The target was a YokE-like PH domain-containing protein from Macrococcus.

Target sequence: MSVETSTSLRPDEQIIFKTEGAMQYGDDLYTSYPGFITLTNQRIFWSAVGLLKGKEVENSFELNDIKTVKFGSMIINHRLVIYLKNGDSHLINQIDKKAGREFVNKVNQLLL

Starting minibinder sequence: QEYDDYFDGLSLEDLIAIQKIIDDFMNDYLKKMLSKEEVKKFEKDLVKFIRKEFKDDPELAKKVIIDAKFFIYAMFLN

Predicted structure:
């Protein structure tokens, strides 16, 4: 049985890098939902696993809307921040150190 | 884990507790685009906070401060 999601790939969209990451919602640093953060040739999108899969909480960020992406590592929580040109930001927690650095490097090359 | 951890000798439970203490302090700063002046103040306040919270374990405080400084550089200044 197939499930269509809001983060299904478009016809000319190719995955460049994908890794596990927990999307933070709200102002509480502890409310994070497990899933995957995916970079494509067109956008960054986050997709949920489990009960939230395919729900409205999944997010997509067109490359043209992204100002920069940063990766920070501290103690055991390694984070991406997606800074949008409109001033909004989105935090992805619990990313593997090596994968997070690679993700940022690849995103920033596309944003040049 | 493929990296050395400054925190050898601490359990995962200990590390989670330490991370929570630091995250509670940082909560208001992490989603903002801070000016360079604001980043300098944040760093100073966080270092002071860590020294106070971990005053009974100066070696741990030193390690947490080092991580915190690298983190701030990566998130706000890089």

Every structure here was modelled, and every effect on binding was predicted from those models rather than measured.

## Candidate 1

We began with three substitutions in the binder, p.Lys20Arg, p.Asn27Lys and p.Asp67Ser, which ranked worse than the starting design, our first reference. Originally, Lys20 and Asn27 lay against the target's loop residues Tyr30 and Leu29, while Asp67 hydrogen-bonded to the backbone of target Ile75. The candidate could not be placed reliably, so its new contacts were unknown.

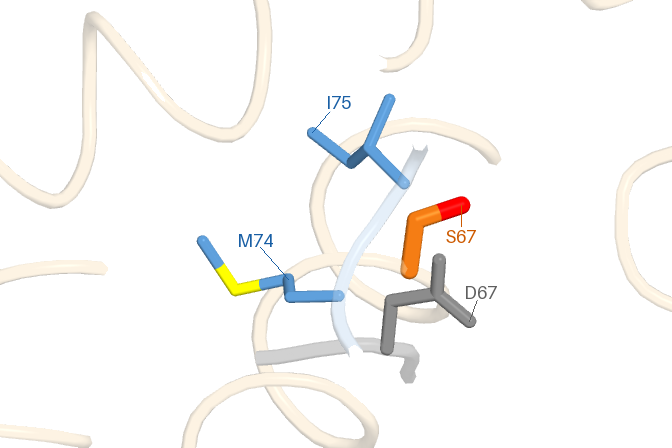
Here p.Asp67Ser is overlaid on the reference pose near target Met74 and Ile75, with the old side chain gray, the new one orange and target residues blue. The close-ups each come from a single predicted structure, whose polar contacts are dashed; the text follows the consensus of the predictions, so the two can differ.

## Candidate 2

Combining p.Asp23Lys, p.Asn27Met and p.Asn78Gln was expected to reduce affinity. Asp23, in the binder's first helix, had formed a salt bridge with target Arg79. A lysine there might repel that arginine, although without a dependable pose, and with two accompanying changes, this remained an inference.

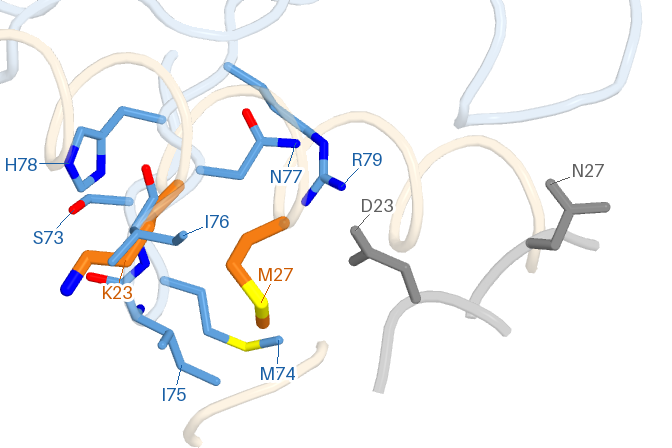
The substitutions p.Asp23Lys and p.Asn27Met are overlaid on the reference pose beside target Ser73 through Arg79.

## Candidate 3

With p.Lys20Glu, p.Leu30Met and p.Met75Ala, the design was expected to be a weaker binder. Met75, in the binder's third helix, had covered the target's strand residues Phe71, Gly72 and Val81. Alanine probably could not fill that space, but the binding mode was uncertain, and the residues facing target Tyr30 and Leu29 had changed too.

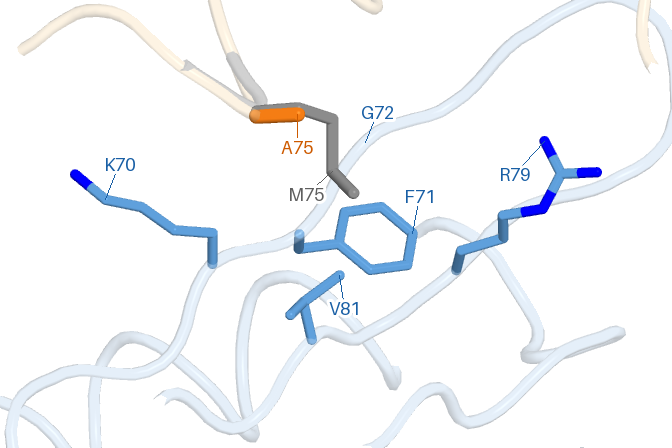
On the reference pose, p.Met75Ala appears beside target Phe71, Gly72 and Val81.

## Candidate 4

A single substitution, p.Ala68Asn, ranked worse. Ala68, in the binder's third helix, had only grazed target Met74. A larger, polar side chain may have fitted poorly beside that methionine, though no reliable complex emerged to confirm it.

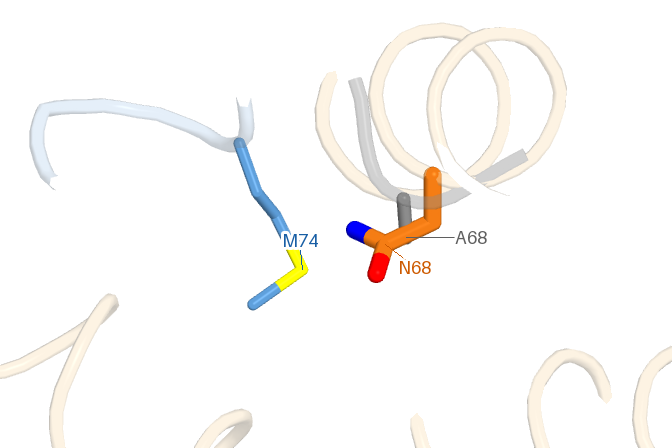
The substitution p.Ala68Asn is shown with target Met74.

## Candidate 5

Next came p.Val39Ala, which was expected to enhance affinity greatly and became the reference. Neither valine nor alanine at this position in the binder's second helix touched the target consistently. Elsewhere, binder Leu30 gained packing against target Arg79 and Leu91, and binder Lys31 also reached Leu91, while binder Asp23 stopped packing against target Tyr30. Perhaps the smaller side chain let the helices settle differently; the benefit appeared to be indirect.

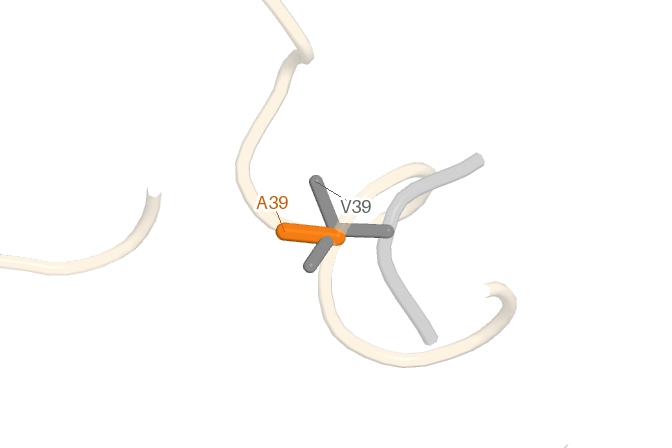
The site of p.Val39Ala is shown, with no target residue near enough to draw.

## Candidate 6

On this background, p.Ile22Arg ranked far worse. Ile22, in the binder's first helix, had made a hydrophobic contact with target Met74. The arginine version had no trustworthy pose, but burying a long, charged side chain against methionine would plausibly be costly.

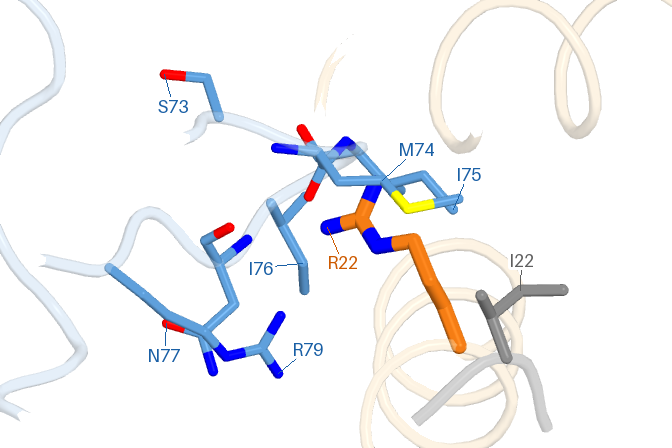
Here p.Ile22Arg is superimposed on the reference pose near target Met74, Ile75 and Arg79.

## Candidate 7

Together, p.Glu2Asp, p.Met33Glu and p.Phe71Tyr were expected to reduce affinity. The binder's new Glu33 formed a salt bridge with target Lys67, its Tyr71 hydrogen-bonded to target Arg79, and its Asp2 brushed target Lys97. However, binder Lys31 lost packing against target Ser89 and Leu91, and the backbone of binder Lys32 lost its hydrogen bond to target Tyr83. Disturbing this binder loop may have outweighed the gains.

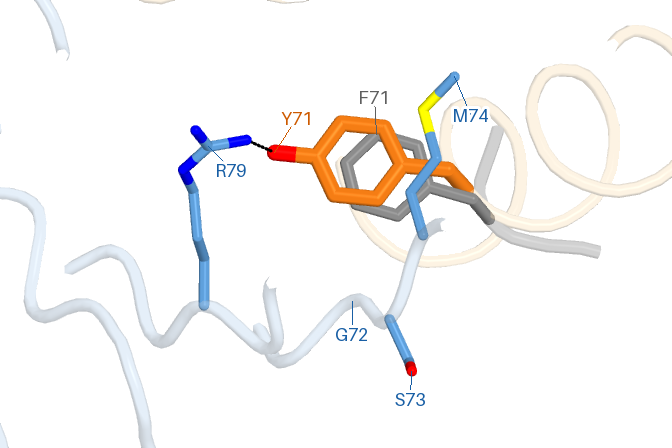
The substitution p.Phe71Tyr is shown with target Gly72, Ser73, Met74 and Arg79.

## Candidate 8

The candidate carrying p.Gln19Met, p.Lys20Gln and p.Met75His was expected to be a much weaker binder. Binder Gln19 had hydrogen-bonded to the backbone of target Ile76 and Asn77, which a methionine side chain could not reproduce. Histidine at binder position 75 might also suit the patch around target Val81 poorly. With no convincing pose, neither explanation could be established.

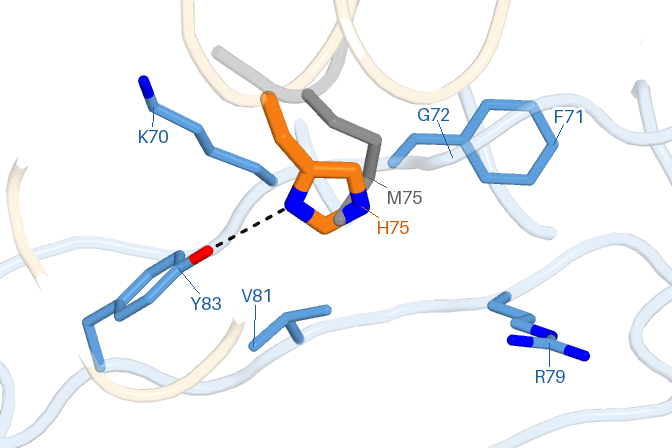
The substitution p.Met75His appears with target Lys70, Phe71, Gly72 and Val81.

## Candidate 9

Introducing p.Leu15Met, p.Lys31Glu and p.Val64Pro produced a candidate that ranked far worse. Binder Leu15 had rested against target Ile75 and Ile76, and binder Lys31 against target Ser89 and Leu91. The new arrangement was unresolved. Proline could have disrupted the third helix, but altered packing or the reversed charge could also have contributed.

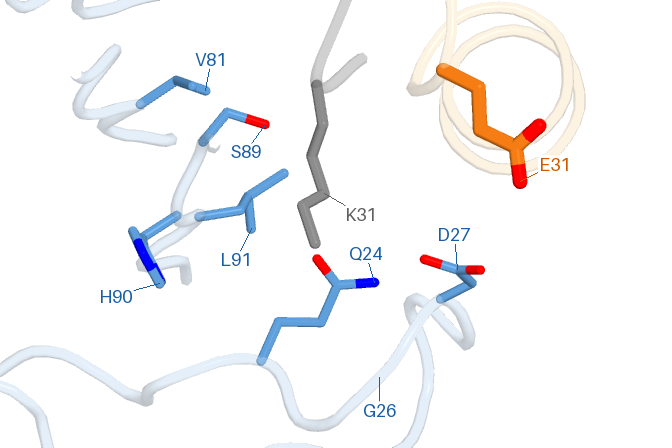
Laid onto the reference pose, p.Lys31Glu is shown near target Gln24, Asp27, Ser89 and Leu91.

## Candidate 10

By itself, p.Lys31Thr was expected to reduce affinity sharply. From the loop after the binder's first helix, lysine had packed against target Ser89 and Leu91 while its backbone hydrogen-bonded to Ser89. Threonine scarcely reached that serine. Binder Leu30 also lost target Leu91, and binder Lys32 lost its backbone bond to target Tyr83. A short, branched side chain apparently could not hold this loop against the target's strands.

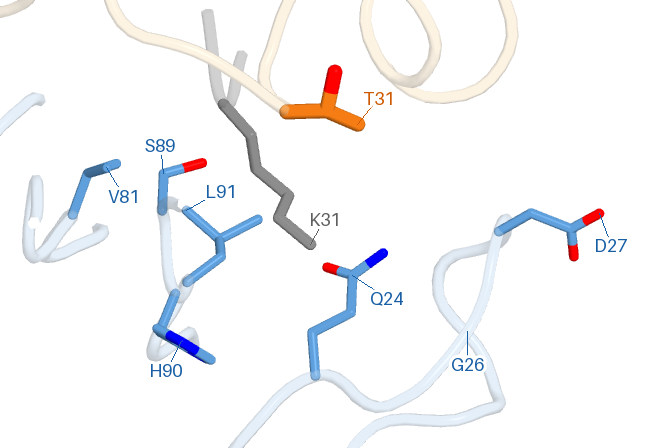
The substitution p.Lys31Thr is shown beside target Gln24, Ser89 and Leu91.

## Candidate 11

The combination of p.Asp4Glu, p.Asp23His and p.Asn78Tyr ranked far worse. Binder Asp4 and Asn78 had made only glancing contacts, whereas Asp23 had supplied the salt bridge to target Arg79. As in candidate 2, losing that negative charge was a plausible cause, but it was not isolated and the pose was unreliable.

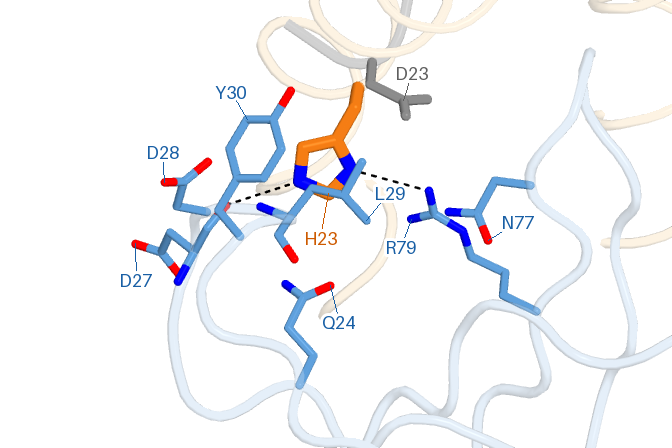
Here p.Asp23His appears with target Leu29, Tyr30, Asn77 and Arg79.

## Candidate 12

Tested alone, p.Phe71Tyr was expected to leave affinity essentially unchanged. Either ring, projecting from the binder's third helix, lay against target Gly72, Ser73 and Met74, suggesting that the hydroxyl was simply tolerated. Binder Asp23 gained a hydrogen bond to target Asn77, while binder Leu30 lost its packing with target Leu91. The reference stayed unchanged.

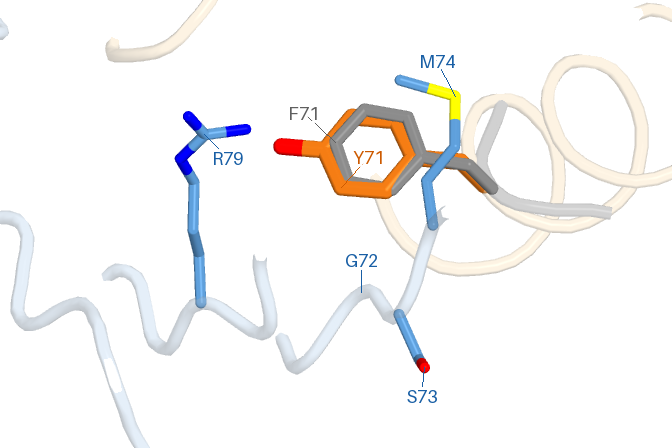
The rings exchanged in p.Phe71Tyr are shown beside target Gly72, Ser73, Met74 and Arg79.

## Candidate 13

At the binder's amino terminus, p.Gln1Met ranked about the same and was not kept. The backbone of Gln1 had hydrogen-bonded to target Lys97, whereas methionine made no lasting contact. That terminal bond probably contributed little.

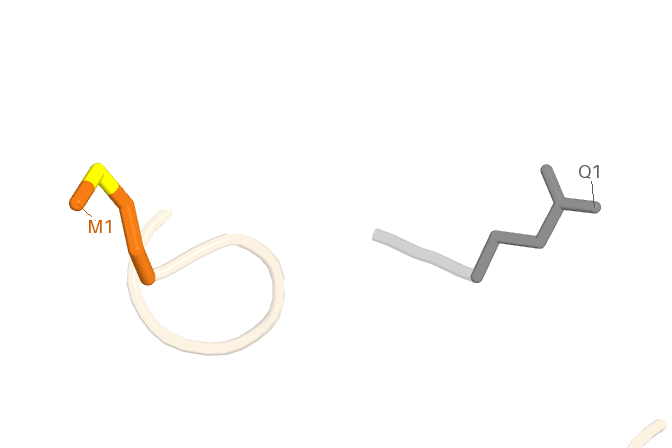
For p.Gln1Met, the old binder is laid onto the new pose, with no target residue close enough to draw.

## Candidate 14

With p.Asn27Tyr, p.Asp67Ser and p.Phe71Tyr, the design was expected to be a much stronger binder, and all three joined p.Val39Ala in the new reference. Binder Asn27 had packed only against target Leu29. Tyrosine reached both Leu29 and Tyr30 and hydrogen-bonded to the Leu29 backbone. Binder Ser67 preserved the bond to the backbone of target Ile75, and binder Tyr71 preserved the ring packing.

Nearby, binder Asp23 gained packing with target Tyr30 and hydrogen bonds to Tyr30 and Asn77, although binder Leu30 lost target Arg79 and Leu91. Fuller coverage of the target loop by Tyr27 was an attractive explanation, especially as p.Phe71Tyr alone had been neutral, but the gain belonged to the combination.

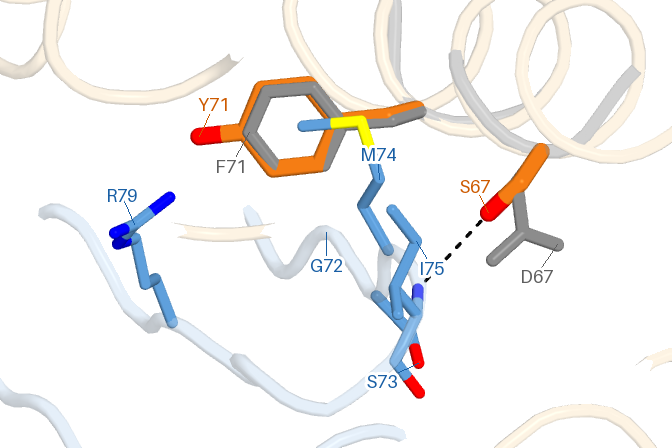
The substitutions p.Phe71Tyr and p.Asp67Ser appear with target Gly72 through Ile75 and Arg79.

## Candidate 15

Against this reference, p.Gln1His, p.Tyr27Lys and p.Tyr73His ranked worse. Binder positions 1 and 73 had no persistent target contact before or after. Lys27, however, merely skimmed target Leu29, giving up tyrosine's packing and hydrogen bond, and binder Asp23 lost its contacts with target Tyr30. This supported a role for Tyr27 without isolating it.

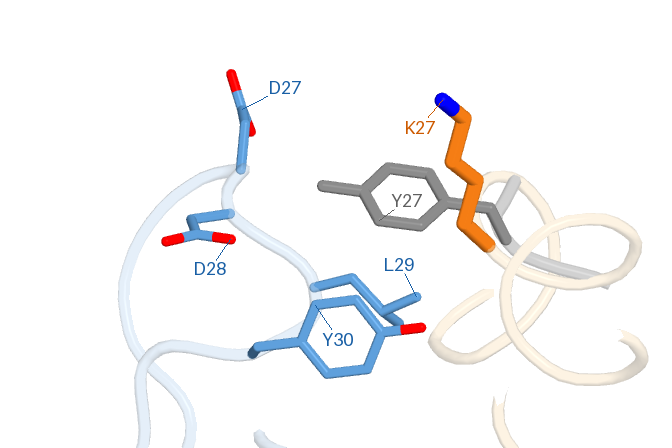
The substitution p.Tyr27Lys is shown with target Asp27, Asp28, Leu29 and Tyr30.

## Candidate 16

The set p.Glu2Asp, p.Met33Asp and p.Asn78Phe was expected to reduce affinity. Binder Asp33 traded methionine's packing against target Lys67 for a salt bridge, while still touching target Tyr83. The terminal positions made marginal contacts at most, and binder Asp23 lost its bond to target Asn77. As in candidate 7, an acid at position 33 added a charge pair without an overall benefit.

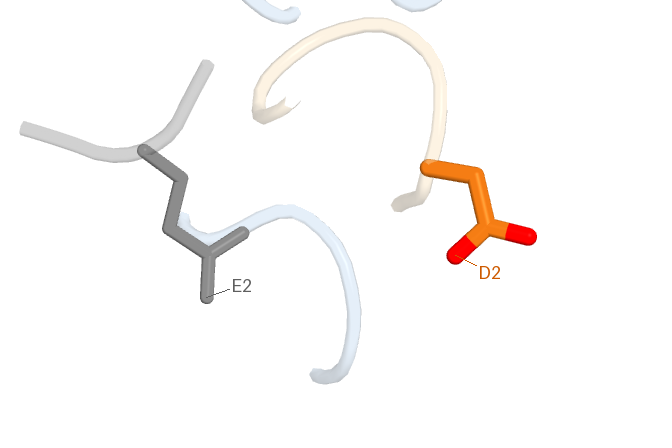
For p.Glu2Asp, the old binder is overlaid on the new pose, with no target residue within drawing range.

## Candidate 17

The lone substitution p.Lys20Arg ranked about level with the reference and was not adopted. Both side chains lay against target Tyr30, presumably offering its ring a similar long, positively charged partner. Binder Asp23 lost its bond to target Asn77, and binder Lys31 its packing with target Leu29, at no evident cost.

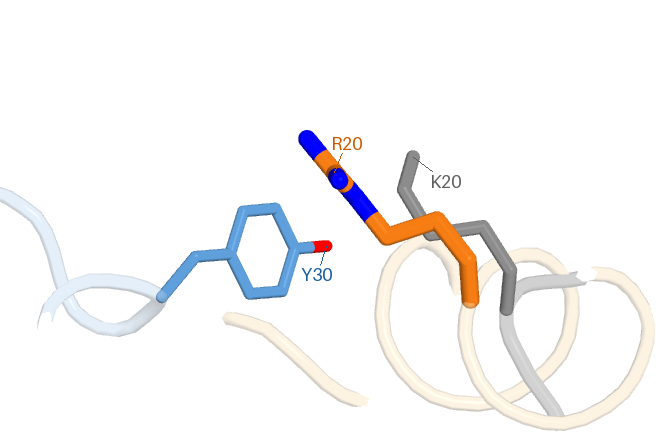
The substitution p.Lys20Arg is shown beside target Tyr30.

## What the predictions favored

The best design was candidate 14, which carried p.Asn27Tyr, p.Val39Ala, p.Asp67Ser and p.Phe71Tyr and ranked far better than the start.

Final sequence: QEYDDYFDGLSLEDLIAIQKIIDDFMYDYLKKMLSKEEAKKFEKDLVKFIRKEFKDDPELAKKVIISAKFYIYAMFLN

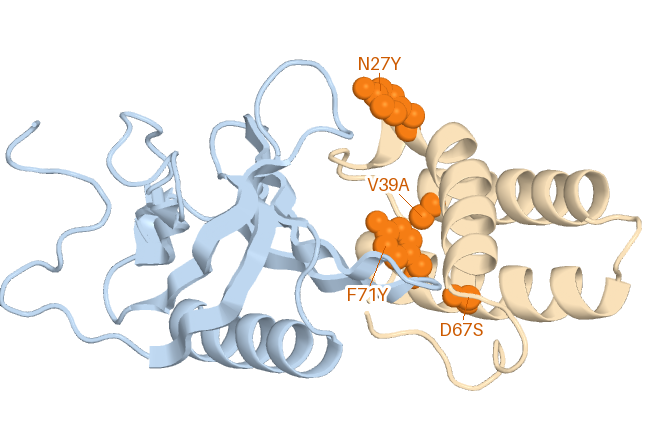
The whole final complex shows the target in pale blue and the binder in pale orange, with side chains that differ from the start as orange spheres.

The predictions favored hydrophobic cover for the target's Met74, Ile75 and Ile76 loop, supplied by binder Phe7, Leu15, Ile16, Ile22 and Met26, with phenylalanine or tyrosine at position 71. Binder Gln19 and Ser67 offered hydrogen bonds to that loop's backbone, and binder Met75 covered the adjoining strands. Many of these roles rested on modelled contacts alone.

Around target Leu29 and Tyr30, the favored binder had tyrosine at 27, leucine at 30, a hydrogen-bonding aspartate at 24 and lysine or arginine at 20, with Asp23 pairing with target Arg79. It also kept the long side chains of Lys31, against target Ser89 and Leu91, and Met33, against target Lys67 and Tyr83. Away from the interface, alanine was preferred to valine at 39.

The clearest things to avoid in the binder were arginine at 22, threonine at 31 and asparagine at 68. Combined substitutions also argued, less directly, against removing Asp23, replacing Gln19 or Met75, placing an acid at 33, or putting proline in the third helix.